# Nanobody mutations at a YopX protein interface

The target is a YopX protein domain-containing protein from the Parcubacteria group.

Target sequence: MSSMIYEDQEKNRTFILVWDGINFTGKPIDLLVEANGQRNLVGKINSKEELEQGREFDYQGQKIFVQHKKVFLFIKELFLSVDGTKISGRSL

Starting nanobody, numbered sequentially: QVQLVESGGGVVQTGDSLMLSCTVSGHTSDNMIMGWFRQTPRKQREFVAAIFRSSGTTIYGNSVKGRFTVSRDNAKNMVYLRMNSLKPEDTAVYFCAVVVYIPFPWGLILYNQYWGQGTQVTVSS

Predicted complex (target, then binder):
Amino acid sequence: MSSMIYEDQEKNRTFILVWDGINFTGKPIDLLVEANGQRNLVGKINSKEELEQGREFDYQGQKIFVQHKKVFLFIKELFLSVDGTKISGRSL
Amino acid sequence: QVQLVESGGGVVQTGDSLMLSCTVSGHTSDNMIMGWFRQTPRKQREFVAAIFRSSGTTIYGNSVKGRFTVSRDNAKNMVYLRMNSLKPEDTAVYFCAVVVYIPFPWGLILYNQYWGQGTQVTVSS
Repeated sequence: MSSMIYEDQEKNRTFILVWDGINFTGKPIDLLVEANGQRNLVGKINSKEELEQGREFDYQGQKIFVQHKKVFLFIKELFLSVDGTKISGRSL
Repeated sequence: QVQLVESGGGVVQTGDSLMLSCTVSGHTSDNMIMGWFRQTPRKQREFVAAIFRSSGTTIYGNSVKGRFTVSRDNAKNMVYLRMNSLKPEDTAVYFCAVVVYIPFPWGLILYNQYWGQGTQVTVSS
């Protein structure tokens, strides 16, 4: 399993996107949140098209937006924002 | 870390050819795209050409397609840009760049990017 970690230091929590590495099985990408030693599922992204268009989730009254967002040419980042504010990702 | 050093820039005439070289040092990876951008004082940085380190697949900007060739030598950790049929509009500082990516079932994810200091190319009329 591969992941990208987004530390939301203002709220003392970490968002985690988890996927099956190089595998093309069509498994969904899980959006998790970790706080106070507990990990909860926020939602799932079920297709390439959803991720490219962007998916928005409601979590504790906040809008969590996730997108495989174009940077230039064919290069994309795995973008995450909370109520419109970008959180930079880090690979593990 | 990856460090990039460009060489081969200079002053040439319209119609000439020139080859730029970039030494890629540090920890290299199969998941690297190596390439060239150029910058003039009055315009935003423009994509020129790129090559995947592993596969050798190439990509060209529209303004240079058919005139420029990007290549690499993985054994020497070198990236090259052969520029043919040069025009005054090609005058710019040329930057070597490396993008490190994470393979992803639905594409590639940008992880890191590195830039050289640039080398000047001037094409006289």

All structures and outcomes here are computed by a prediction model, and none is measured in an assay.

## CDR3 and the surface around the target's W19

The first mutant combines W106D and I109R in the binder's CDR3. W106 rests on the target's I29, S47, K48 and L51, and I109 on its W19 and L78. With these mutations, binding is predicted to weaken. No reliable pose emerges, perhaps because two charges land on largely nonpolar patches.

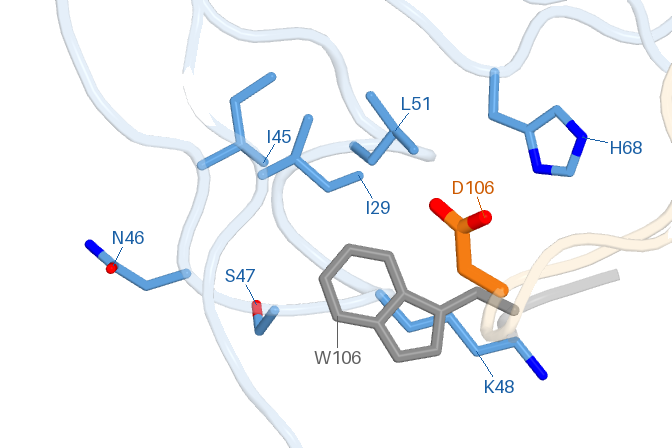
W106D (old side chain gray, new orange) is overlaid on the earlier pose near the target's I29, K48 and L51 (blue). Dashes in these pictures mark polar contacts in a single prediction; the text follows the consensus of the predictions, so the two can differ.

Next come I109V and L110P. I109 touches the target's W19 and L78, while L110 lies against V71 and I75 and shares a backbone hydrogen bond with K76. The predicted effect is unfavorable, and the pose is uncertain. Proline has no backbone NH to donate, which may disrupt that pairing, though the valine could also contribute.

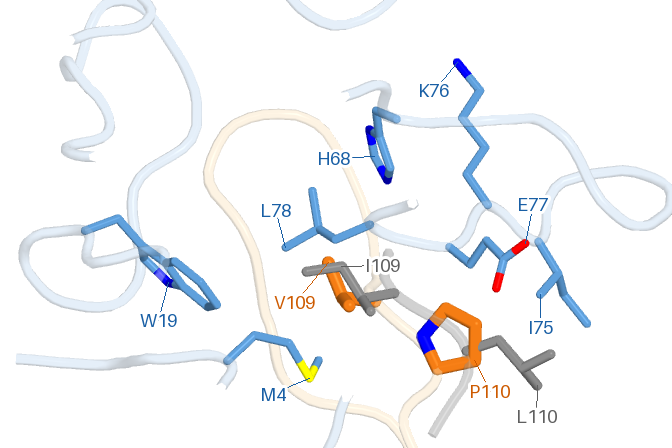
I109V and L110P are shown with the target's W19, I75, K76 and L78.

P103L and I109Y change a proline that only grazes the target's W19 and the isoleucine against W19 and L78. Predicted affinity drops, with no dependable placement of the binder. Tyrosine may be too bulky here, or leucine may reshape the loop.

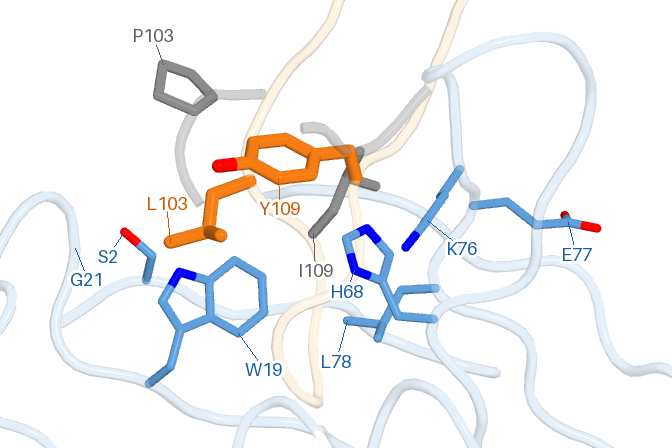
P103L and I109Y are overlaid on the earlier pose near the target's W19 and L78.

F104L is paired with I109L. F104 nestles among the target's W19, I29, L51 and H68, and I109 shares W19. This mutant is expected to lose affinity relative to the starting design. Its pose is unresolved although both replacements are hydrophobic, suggesting that shape matters at one or both positions.

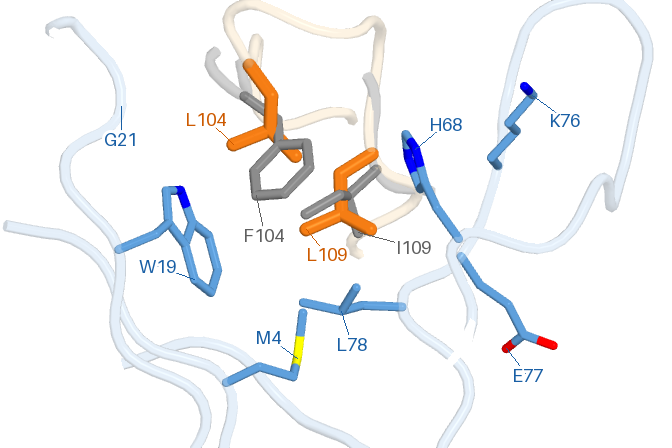
F104L and I109L are shown with the target's W19, H68 and L78.

I102T alters a CDR3 residue that only brushes the target's M4, W19 and S91. Modelled engagement of the target weakens, and no convincing pose remains. Such light contacts explain little, though this spot may prefer a nonpolar side chain.

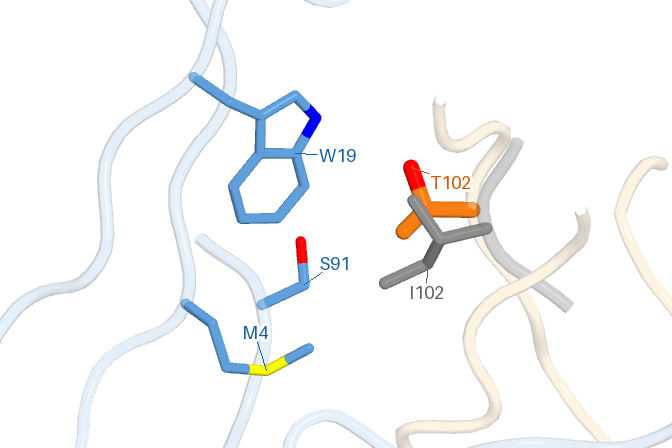
I102T is shown with the target's M4, W19 and S91.

P105W and W106F replace the proline on the target's W19 and F24 and the tryptophan on I29, S47, K48 and L51. The pair is predicted to harm binding, and the model cannot settle on a complex. The loop may need proline's restricted backbone, tryptophan's broad ring, or both.

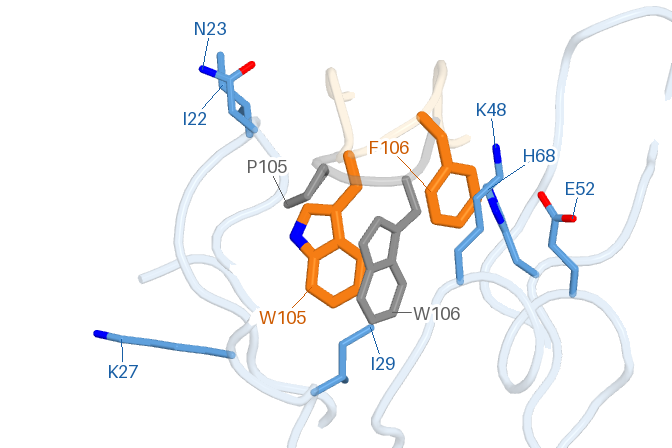
P105W and W106F are shown with the target's I29, K48 and H68.

## The target's F74 and the strand beside it

I59Y changes a CDR2 residue on the target's F74, and I109A trims the side chain against W19 and L78. With both introduced, predicted binding improves, and this becomes the best design so far. Y59 keeps the F74 contact, and A109 meets the target's E77 and L78. The binder's I102 now sits firmly on W19, and W106 also reaches the target's I45 and N46. A smaller residue at 109 may let the loop settle closer, while tyrosine offers F74 an aromatic partner, but their contributions cannot be separated.

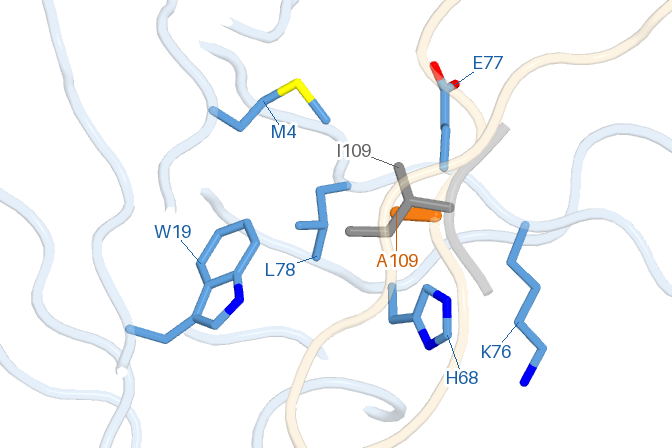
I109A is shown with the target's W19, E77 and L78.

On that design, Y59F removes the hydroxyl from the ring against the target's F74, and G107R replaces a glycine that skims H68. The computed effect is strongly unfavorable, with no trustworthy pose. Arginine could crowd the loop or prevent a bend that glycine allows, although the missing hydroxyl may also matter.

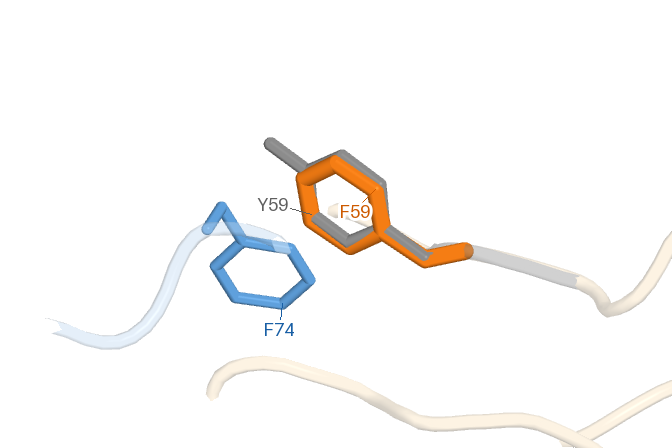
Y59F is overlaid on the earlier pose beside the target's F74.

L110M and Y111L change neighboring CDR3 residues. In the best design so far, L110 touches the target's I75 and E77 and hydrogen-bonds to K76, while Y111 touches M4, R90 and S91. Predicted affinity rises, and both mutations carry forward. M110 lies on V71 and I75 with the backbone bond to K76 intact, and L111 keeps M4 and S91 but gives up R90. Flexible methionine may fit this nonpolar patch better, or the smaller leucine may ease packing.

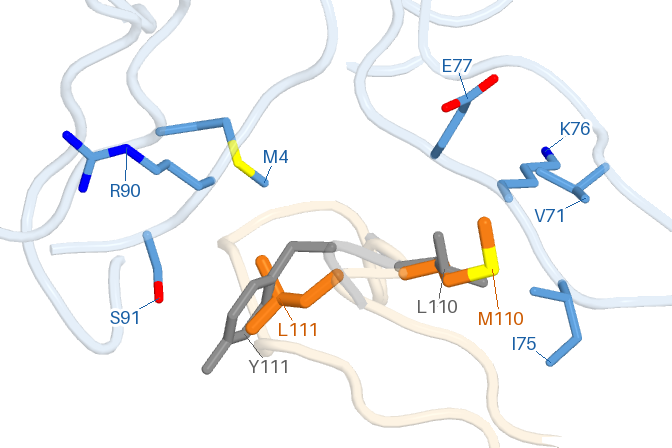
L110M and Y111L are shown with the target's M4, V71, I75, K76 and S91.

A109P and Q113Y affect the alanine on the target's L78 and a glutamine at the fringe of F72. The mutant is expected to lose much affinity against the best design so far. It has no clear pose. Proline could distort the backbone next to the bond with the target's K76, but the tyrosine cannot be ruled out.

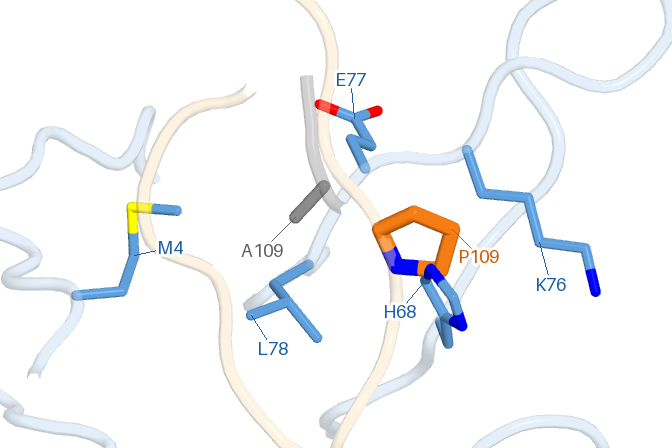
A109P is overlaid on the earlier pose near the target's K76, E77 and L78.

## Contacts with the target's W19, L78 and F74

I102D puts an acid in place of the isoleucine now resting on the target's W19. Modelled engagement falls sharply, and the binder's position becomes uncertain. Together with I102T, this suggests that shielding a polar group from water beside that ring is costly.

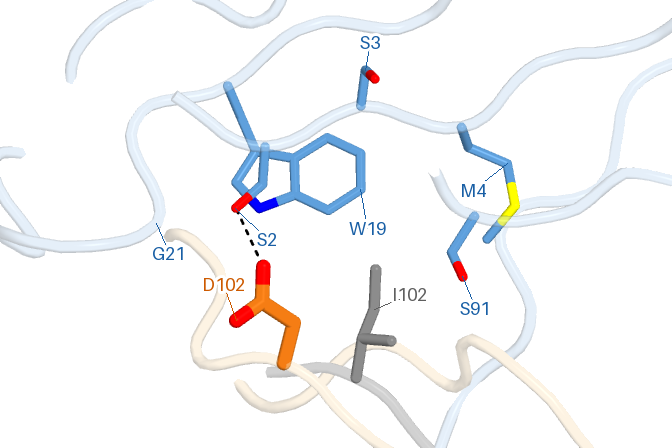
I102D is shown with the target's M4, W19 and S91.

A109D replaces the methyl group against the target's L78. It is predicted to be very harmful, leaving no credible pose. Aspartate is larger and charged, so it probably suits neither the leucine nor the target's acidic E77 next door.

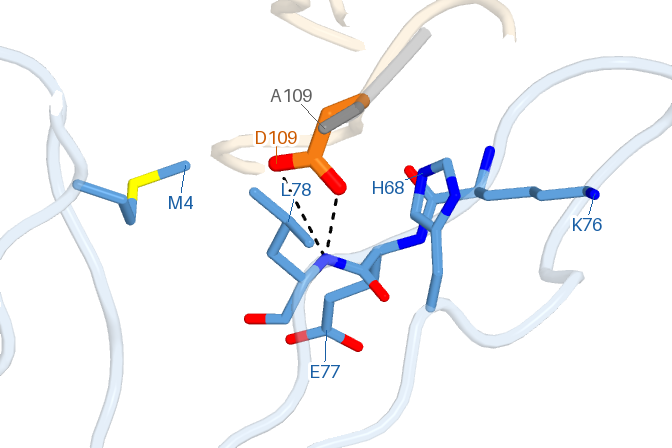
A109D is shown with the target's K76, E77 and L78.

Y59D swaps out the CDR2 ring on the target's F74. With this mutation, binding is predicted to weaken. The complex still has a pose, but D59 hardly reaches F74, probably because a short, charged side chain cannot cover a phenyl ring.

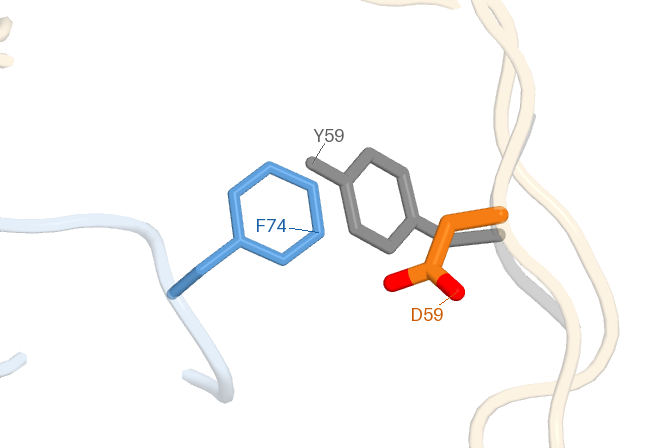
Y59D is shown with the target's F74.

## The CDR3 tip and the target's L51

F104T comes with G107M. F104 contacts the target's W19, I29, L51, H68 and L78, whereas G107 has no consistent partner. The computed effect is severely unfavorable, and no firm pose is found. Threonine would leave much of the phenylalanine's space empty, and methionine may strain the turn, so either could be responsible.

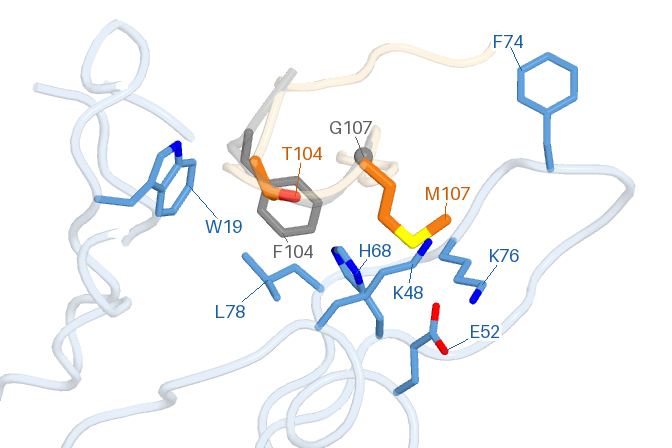
F104T and G107M are shown with the target's W19, H68 and L78.

P105W returns, this time with W106V. P105 sits on the target's W19, and W106 spans I29, I45, N46, S47, K48 and L51. Predicted affinity falls steeply, without a reliable pose. Valine could hardly cover that surface, but both mutants containing P105W fare worse, so losing the proline may be enough.

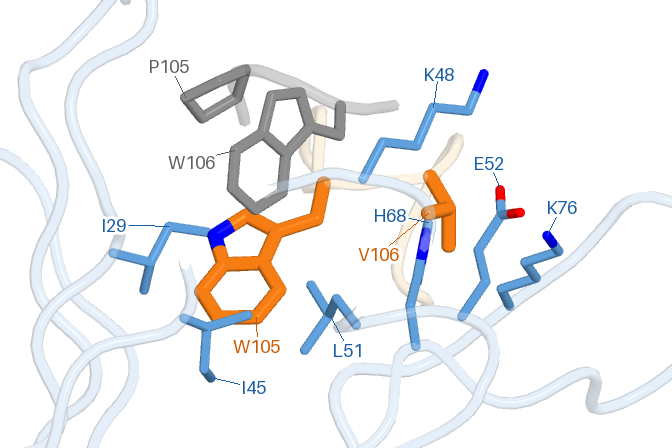
P105W and W106V are overlaid on the earlier pose near the target's I29, I45, K48 and L51.

## Positions across the binder's three loops

I33V in CDR1 and Y59W in CDR2 change two residues that both touch the target's F74. A large loss of affinity is expected relative to the best design so far. The pose is indeterminate. Shrinking one side chain while enlarging the other may spoil the cradle around F74.

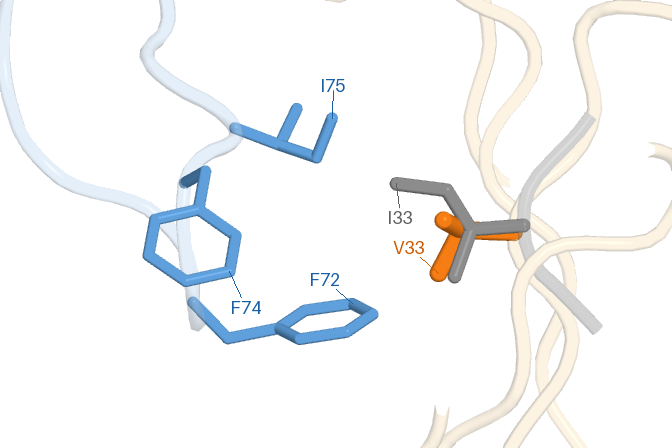
I33V is shown with the target's F72, F74 and I75.

A109S adds a hydroxyl to the alanine against the target's L78. Modelled engagement drops markedly. S109 still touches L78 and even hydrogen-bonds to its backbone, and the binder's I33 gains the target's I75. However, W106 loses the target's I45 and N46. The new bond may hold the loop in a poorer position, or fail to repay the cost of burying a hydroxyl.

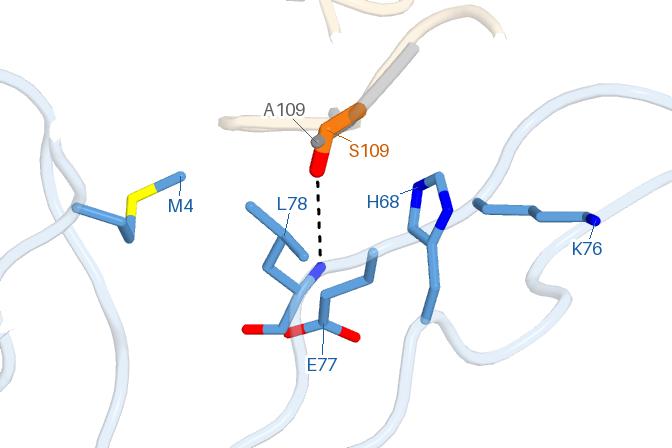
A109S is shown with the target's K76, E77 and L78.

P103K replaces the CDR3 proline that only grazes the target's W19. It is predicted to benefit binding greatly, and it is kept. K103 makes equally little contact, and the only addition is the binder's A109 touching the target's E77. The contacts do not explain so large a gain, although a freer backbone might help the loop seat itself.

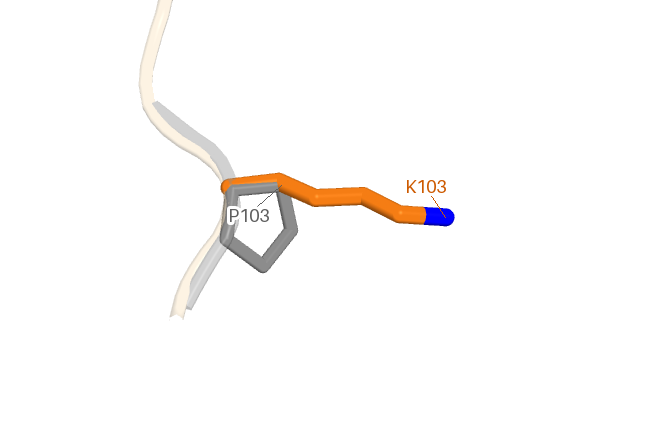
P103K is shown with no target residue close enough to be drawn.

## What the target wants from a binder

The best design overall carries I59Y, P103K, I109A, L110M and Y111L. It has a confidently modelled interface and is predicted to bind far better than the start.

Final sequence: QVQLVESGGGVVQTGDSLMLSCTVSGHTSDNMIMGWFRQTPRKQREFVAAIFRSSGTTYYGNSVKGRFTVSRDNAKNMVYLRMNSLKPEDTAVYFCAVVVYIKFPWGLAMLNQYWGQGTQVTVSS

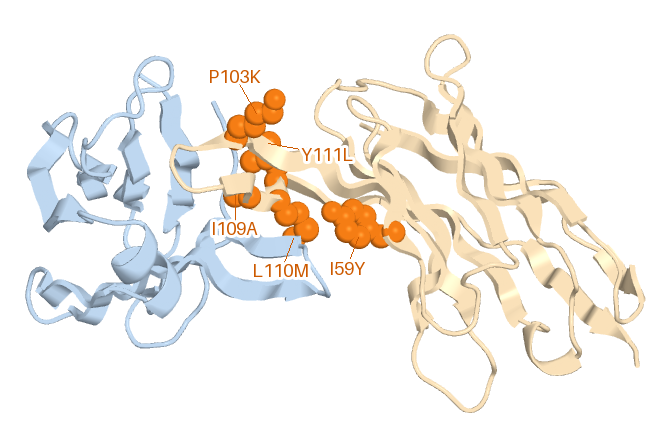
The final complex has the target in pale blue and the binder in pale orange, with changed side chains as orange spheres.

The predictions favor a mostly hydrophobic CDR3. The binder's I102, F104 and P105 gather around the target's W19, and W106 supplies a broad ring over I29 and the stretch from I45 to L51. F104, P105, W106 and G107 look worth keeping, though each is only mutated alongside another residue. Lysine is favored over proline at binder position 103 despite minimal contact.

Further along, the predictions favor small, nonpolar alanine at 109 against the target's L78, followed by methionine and leucine as a pair. Backbone hydrogen bonds link the binder's L108 to the target's H68 and the binder's M110 to K76. The target's F74 is surrounded by the binder's I33, F52 and Y59, with tyrosine preferred to aspartate at 59. The framework's F37 and F47 cover the target's F72 and L73.

The clearest things to avoid are polar or acidic side chains at binder positions 102 and 109. Proline at 109 or 110 and smaller residues at 104 or 106 are also suspect. An extra hydrogen bond, as A109S illustrates, need not improve predicted binding when packing elsewhere slips.